Mutating a nanobody against a NIF3 protein, one design at a time

The target was an NGG1p interacting factor NIF3 from Bacteria candidate phyla; the sequence used may be a single domain of it. The binder was a nanobody of 124 residues, and each design below made one mutation in the parent, meaning the best design so far. Each effect is a computed estimate based on modelled structures, and no experiment has confirmed any of it. Residues are numbered sequentially along each chain as shown, so the nanobody positions do not follow an antibody numbering scheme.

Target sequence: MTLIESNFVLIRTAVPVAGASKVREAMGAAGAGQQGNYSHCSGSHASTGRFIPLEGAHPAIGQIGQPEEVIEETIEMMCHKDLVENVVLALRGAHPYEEPPIDILPRYDIK

Starting nanobody: EVQLVESGGGLVQPGGSLRLSCAASGRTDRAILKGWYRQAPGKGRELVAGIITTVDFTGYADSVKGRFTISRDNAKNTLYLQMNSLRPEDTAVYYCAFVEIKTLRGELKINFYWGQGTLVTVSS

Co-folded model of the target and the binder:
Amino acid sequence: MTLIESNFVLIRTAVPVAGASKVREAMGAAGAGQQGNYSHCSGSHASTGRFIPLEGAHPAIGQIGQPEEVIEETIEMMCHKDLVENVVLALRGAHPYEEPPIDILPRYDIK
Amino acid sequence: EVQLVESGGGLVQPGGSLRLSCAASGRTDRAILKGWYRQAPGKGRELVAGIITTVDFTGYADSVKGRFTISRDNAKNTLYLQMNSLRPEDTAVYYCAFVEIKTLRGELKINFYWGQGTLVTVSS
Repeated sequence: MTLIESNFVLIRTAVPVAGASKVREAMGAAGAGQQGNYSHCSGSHASTGRFIPLEGAHPAIGQIGQPEEVIEETIEMMCHKDLVENVVLALRGAHPYEEPPIDILPRYDIK
Repeated sequence: EVQLVESGGGLVQPGGSLRLSCAASGRTDRAILKGWYRQAPGKGRELVAGIITTVDFTGYADSVKGRFTISRDNAKNTLYLQMNSLRPEDTAVYYCAFVEIKTLRGELKINFYWGQGTLVTVSS
């Protein structure tokens, strides 16, 4: 058996809970979460976002220079590598943050 | 089975505006994304604006946010890109693309339909 890099990546973002369903729907509509005969497949979990907005930021939440904590949902969806740009575009457009956290993580299959 | 023809490119000075059009024909109702890509000399092709068709949601690359507006006219089967406040770094060949997804026996099949491109040059 060997590890072989998958044609699918995992896309992960965190979003304030009020915006989570919009972000999940945008990612799914752009083609994320396609697994077999199912679409919009996702995993998620509660998370706490922590940050300090700096001079020049236009924060959706918080004040410049003040530590903030936000109740968020971390969303994870599989995505075919050819659709990553589409899904990221949709994610950025739906996300309330000026600089949303977006991770694109390689996946491996065992052959 | 989708044909796309771009128009509206040209030479424009910095700060100027252009409106690109993409006339579509054929079976366009299966597309999940209708978008504009660009490719600058020596660079890869990048998605700059797109419409997610099932939810009618639009998205933009950070580099064009607030300056470019994507729109469509479903009656004319035409996609538009309004480009304002153009900069030299916007110089590229602009491509219209429709992206179709289908699942065949549990396998994802992705089809990109491309136009031929229209050149936009931003230079003084």

In the starting model, the nanobody sat across two helical stretches of the target, K22 to A30 and D82 to A94, and reached the loop around Q34 to N37. CDR2 covered the small-residue part of the surface: I52 lay against target A29, A30 and A90, V55 against E25 and A29, and F57 against K22 and A94. From CDR1, I32 met target A30 and L33 met N86. Two framework residues joined in, with Y37 hydrogen-bonded to target N86 and L47 resting on E85, N86 and L89, while D62 formed a salt bridge with target R92. The long CDR3 supplied the other side: I101 touched target L83, T103 hydrogen-bonded to Q34, L108 filled a space between F8, Q34 and H80, I110 met H80 and L83, and F112 lay on D82. It is worth guessing each outcome from these contacts before reading on.

Design 1. The mutation was F57L, in CDR2. All told, the F57L variant was predicted to bind the target much more weakly, so the starting design stayed the parent. F57 had placed its ring against target K22 and A94. With leucine there, the model did not settle on a trustworthy placement, so the new contacts cannot be read. Leucine is also hydrophobic but is smaller and has no aromatic ring, and that loss probably mattered.

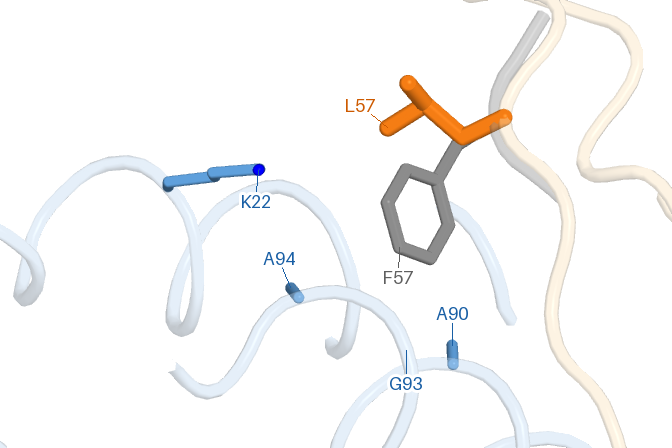
F57L in close-up, with the variant laid onto the earlier design's pose: the old side chain is gray, the new one orange, and target residues K22, A90, G93 and A94 are blue. In every panel, a dashed line is a polar contact in that particular model; only those that persist from model to model count as bonds in the text.

Design 2. The mutation was L108S, in CDR3. With the parent as the baseline, L108S was predicted to keep affinity for the target about level, and the parent was retained. L108 had been in hydrophobic contact with target F8, Q34 and H80. S108 gave that up, and its side chain hydrogen-bonded to the backbone of target G36 instead. Elsewhere, the binder's I101 gained contact with target Q34, while I32 lost its contact with A30. The new polar contact may have made up for the lost hydrophobic one.

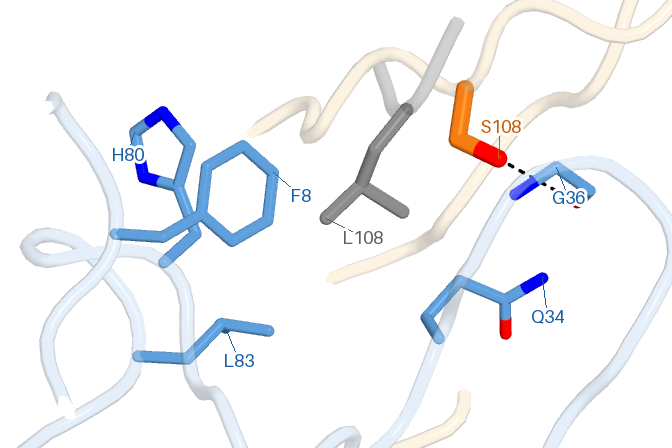
L108S in close-up, with target residues F8, Q34, G36, H80 and L83.

Design 3. The mutation was F57M, a second replacement at the CDR2 phenylalanine. If F57M had gone ahead, the parent would have been by far the better predicted binder of the target, so the parent did not change. The contact at stake was again the one between the binder's F57 and target K22 and A94. The methionine model gave no reliable placement either. Methionine is long, flexible and hydrophobic but not aromatic, so hydrophobicity alone did not seem to be enough here.

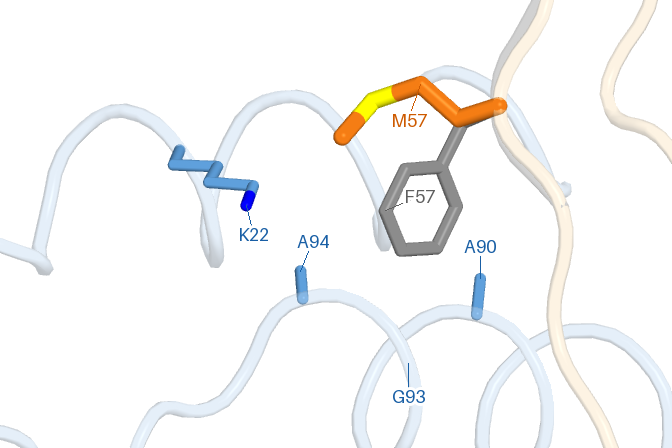
F57M in close-up, with the variant laid onto the earlier design's pose, beside target residues K22, A90, G93 and A94.

Design 4. The mutation was G59S, at the end of CDR2. Within the binder, the G59S change was predicted to decrease affinity for the target, and the parent was kept. G59 had only grazed target L89 and G93. Once serine was in place, the pose could no longer be trusted, so no replacement contact can be named. Glycine has no side chain, and even serine's small one may have been too much in a spot this close to the target.

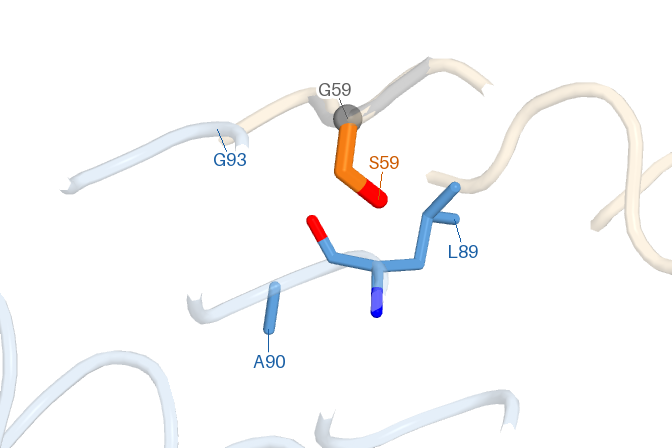
G59S in close-up, with the variant laid onto the earlier design's pose, beside target residues L89, A90 and G93.

Design 5. The mutation was F57S, once more in CDR2. All told, the F57S variant was predicted to bind the target more weakly, and the parent stayed in place. Serine is small and polar, a poor substitute for a ring lying against target K22 and A94, and its modelled pose was again uncertain. Leucine, methionine and serine all lack the ring, which fits a need for an aromatic side chain. The predicted loss was smaller with serine than with the other two, however, and the contacts do not say why.

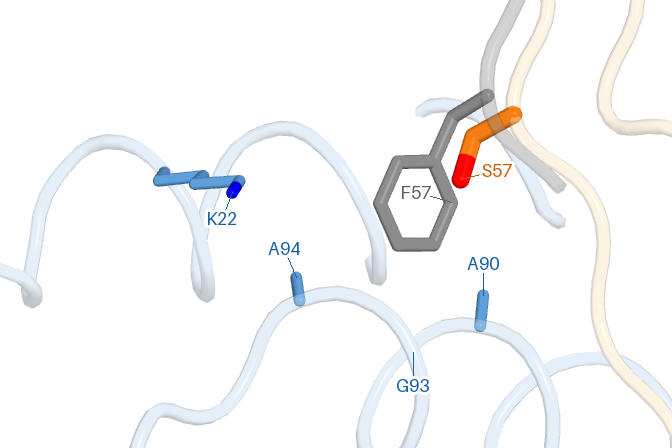
F57S in close-up, with target residues K22, A90, G93 and A94.

Design 6. The mutation was T103R, in CDR3. With the parent as the baseline, T103R was predicted to lower affinity for the target by a large margin, and it was not carried forward. T103 had hydrogen-bonded to target Q34. The arginine model offered no dependable view of what replaced that bond. Arginine is much larger than threonine and carries a positive charge, so a lack of room for it is a reasonable inference.

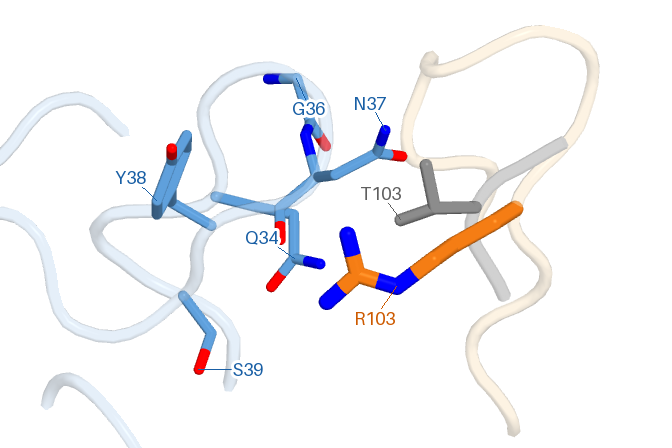
T103R in close-up, with the variant laid onto the earlier design's pose, beside target residues Q34, G36, N37, Y38 and S39.

Design 7. The mutation was I52L, in CDR2. If I52L had gone ahead, the parent would have been the better predicted binder of the target, so the parent remained. I52 had been nestled against three target alanines, A29, A30 and A90. The leucine variant had no well-defined pose. Leucine and isoleucine have the same number of atoms but branch at different points, so the shape of the side chain, more than its greasiness, may have been the problem.

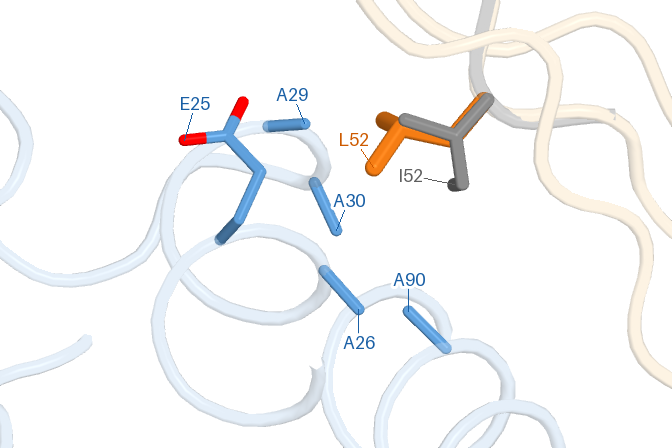
I52L in close-up, with the variant laid onto the earlier design's pose, beside target residues E25, A26, A29, A30 and A90.

Design 8. The mutation was L33A, in CDR1. Within the binder, the L33A change was predicted to decrease affinity for the target greatly, and the parent was unchanged. L33 had rested on target N86. Alanine keeps only a stub of that side chain, and the model could not place the variant with confidence. The likely reason is lost bulk, which would leave N86 poorly covered.

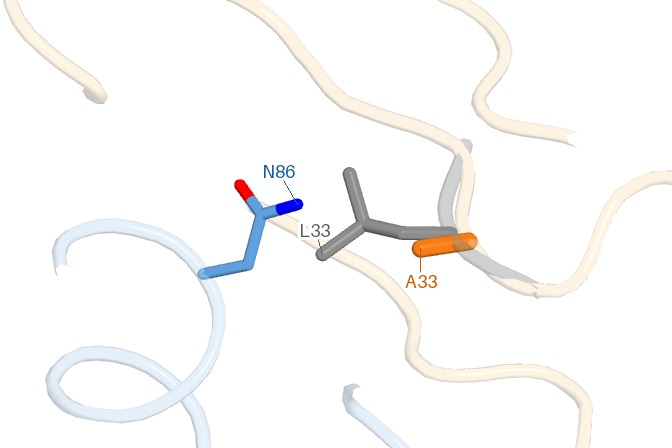
L33A in close-up, with the variant laid onto the earlier design's pose, beside target residue N86.

Design 9. The mutation was I52V, at the same CDR2 position as design 7. All told, the I52V variant was predicted to bind the target more strongly, and it became the new parent. V52 kept its contact with target A29 and A30 but dropped the one with A90. In CDR3, the binder's I101 now also touched target Q34. Valine is slightly smaller than isoleucine and still branches next to the backbone, which may suit a surface made of small alanines better than leucine's shape did.

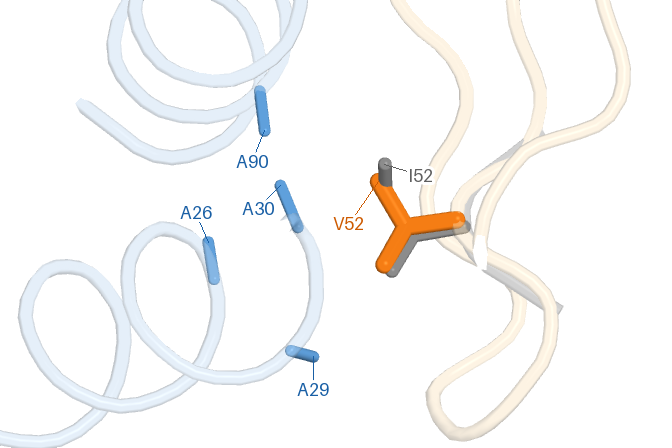
I52V in close-up, with target residues A26, A29, A30 and A90.

Design 10. The mutation was F112Y, near the end of CDR3, made in the V52 parent. With that parent as the baseline, F112Y was predicted to lower affinity for the target, and it was set aside. F112 had lain against target D82. Y112 hydrogen-bonded to the backbone of D82 and also to target N86, so on paper it gained polar contacts. Those gains did not show in the prediction, and the contacts alone do not explain the loss. One possible cost is that the added hydroxyl must give up water to fit at the interface.

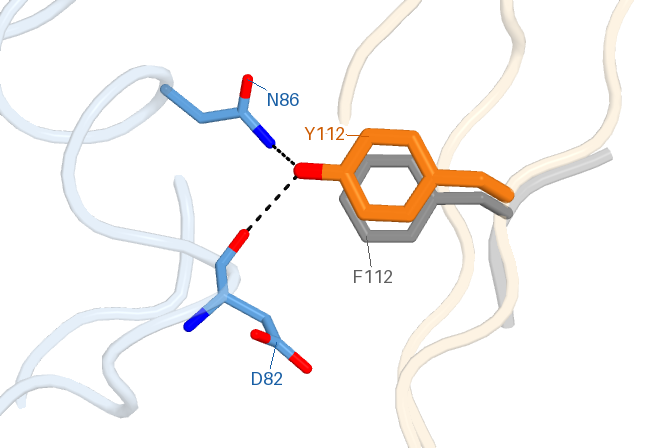
F112Y in close-up, with target residues D82 and N86.

Design 11. The mutation was T58K, in CDR2. If T58K had gone ahead, the parent would have been roughly matched as a predicted binder of the target, so there was no reason to replace it. T58 had made only slight contact with target G93, and K58 did the same. A longer, positively charged side chain that finds no new partner would be expected to change little.

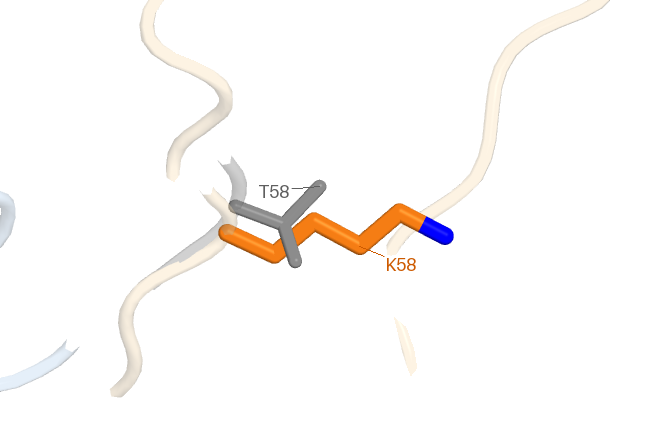
T58K in close-up, with no target residue close enough to be drawn.

Design 12. The mutation was F112L, back in CDR3. Within the binder, the F112L change was predicted to decrease affinity for the target, and the parent was kept. F112 had rested on target D82, whereas L112 held no lasting contact with the target. Leucine is smaller and lacks the ring, so it probably could not cover the same surface. Together with F112Y, this suggests that the position prefers an aromatic ring without a hydroxyl.

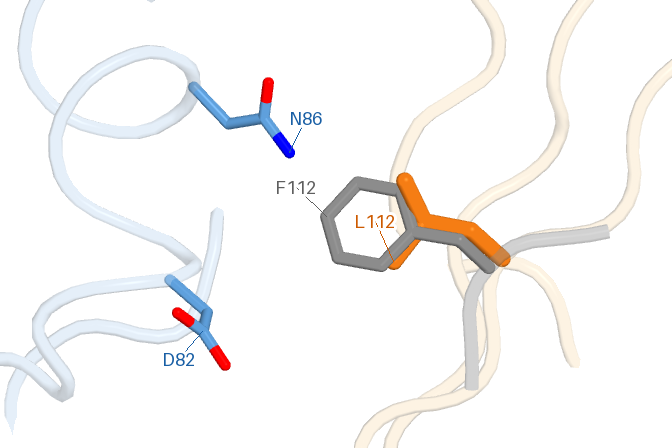
F112L in close-up, with target residues D82 and N86.

Design 13. The mutation was T103L, in CDR3. All told, the T103L variant was predicted to bind the target more weakly, and the parent held its place. In this parent, T103 touched target Q34, G36 and N37 only lightly. L103 made firmer contact with N37, but the binder's I101 lost its contact with target Q34. The bulkier leucine may have improved one contact at the expense of its neighbor.

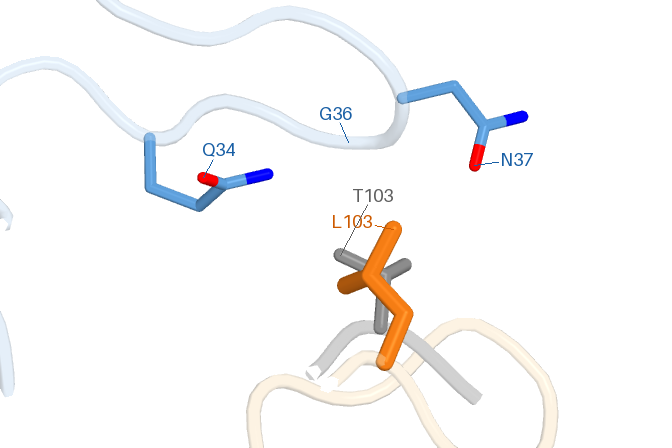
T103L in close-up, with target residues Q34, G36 and N37.

Design 14. The mutation was V99T, early in CDR3. With the parent as the baseline, V99T was predicted to raise affinity for the target, and it was carried forward as the new parent. V99 had made only glancing contact with target L83 and N86. T99 is close to valine in size but has a hydroxyl, and it hydrogen-bonded to N86. A polar partner for a polar target residue, at almost no change in bulk, is the likely benefit.

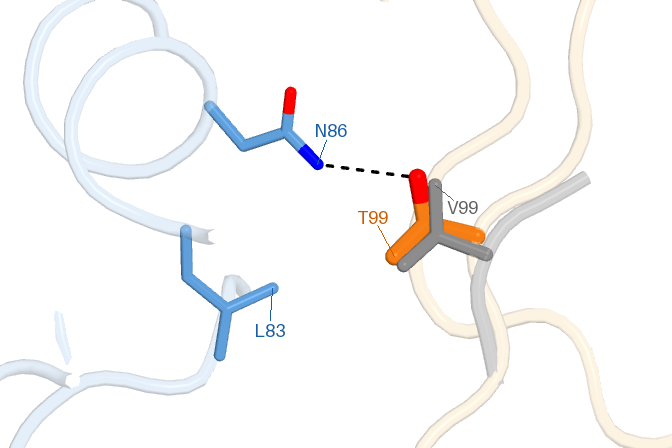
V99T in close-up, with target residues L83 and N86.

Design 15. The mutation was L33F, in CDR1, made in the parent that carried V52 and T99. Once L33F went ahead, the old parent was outperformed as a predicted binder of the target, and F33 was kept in the new one. L33 and F33 both lay against target N86, while the binder's L47 gave up its own contact with that residue. The larger, flat ring probably covered N86 more fully, in line with the heavy predicted loss when alanine stood at this position.

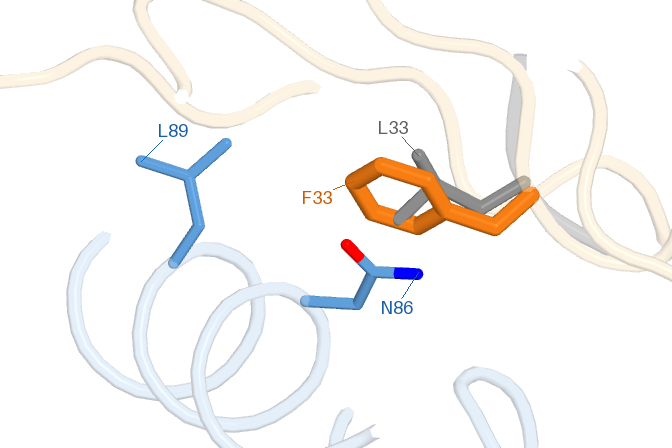
L33F in close-up, with target residues N86 and L89.

Design 16. The mutation was T103V, in CDR3. Within the binder, the T103V change was predicted to leave affinity for the target about the same, so the parent was not replaced. In this parent, T103 lay against target N37. V103 touched both Q34 and N37, and the backbone of the binder's G106 gained a hydrogen bond to N37. These extra contacts brought no clear predicted gain. Valine is nearly the same size as threonine, which may be why it was tolerated where leucine and arginine were not.

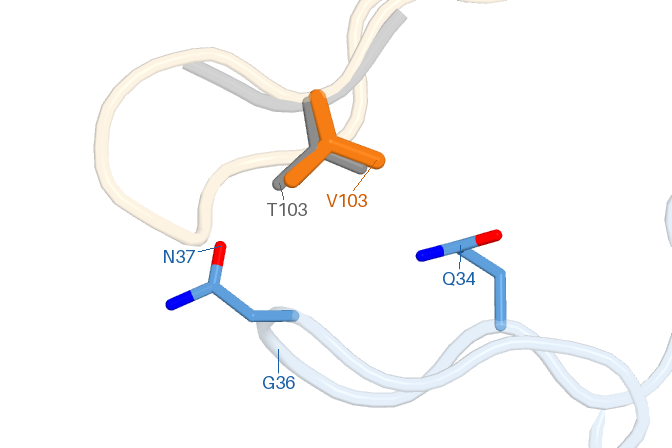
T103V in close-up, with target residues Q34, G36 and N37.

The best design overall was therefore the one reached at design 15, the starting nanobody with I52V, V99T and L33F. It was predicted to bind far better than the start, and its modelled interface was a confident one.

Final nanobody: EVQLVESGGGLVQPGGSLRLSCAASGRTDRAIFKGWYRQAPGKGRELVAGIVTTVDFTGYADSVKGRFTISRDNAKNTLYLQMNSLRPEDTAVYYCAFTEIKTLRGELKINFYWGQGTLVTVSS

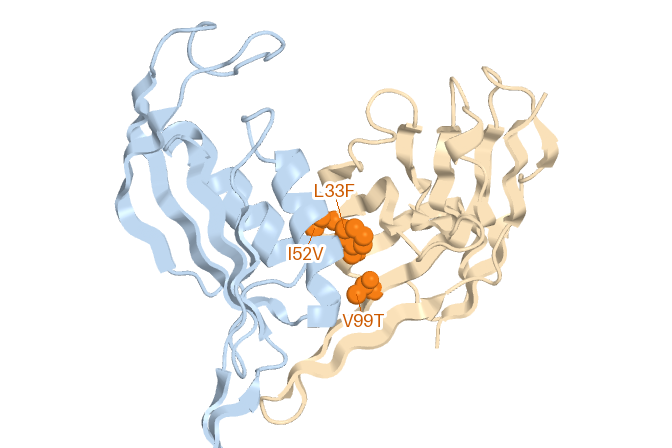
The whole final complex, with the target in pale blue, the binder in pale orange, and the side chains that differ from the start shown as orange spheres.

What does this target want from a binder? The predictions favor a close-fitting, mostly hydrophobic surface with a few well-placed polar contacts. Against target A29 and A30, position 52 did best with valine; isoleucine was acceptable and leucine was worse. Beside K22 and A94, position 57 should stay phenylalanine, since leucine, methionine and serine all lost ground. Target N86 is a center of the interface: position 33 should offer bulk, with phenylalanine ahead of leucine and alanine far behind, while T99 and Y37 add hydrogen bonds. Position 112 favors phenylalanine, and the tyrosine result warns that a new hydrogen bond is not always a gain.

Near the target loop of Q34 to N37, position 103 calls for a small side chain such as threonine or valine, not leucine and least of all arginine. Position 108 is more forgiving, as leucine and serine came out about even. Position 59 is best left as glycine, judging by the one replacement tried, and position 58 seems to matter little. I32, V55, I101 and I110 also line the modelled interface, but they were never mutated, so their importance is inferred from contacts alone. In general, the predictions favor matching the size and shape of each side chain to its spot first, and adding polar groups only where a polar target residue is waiting.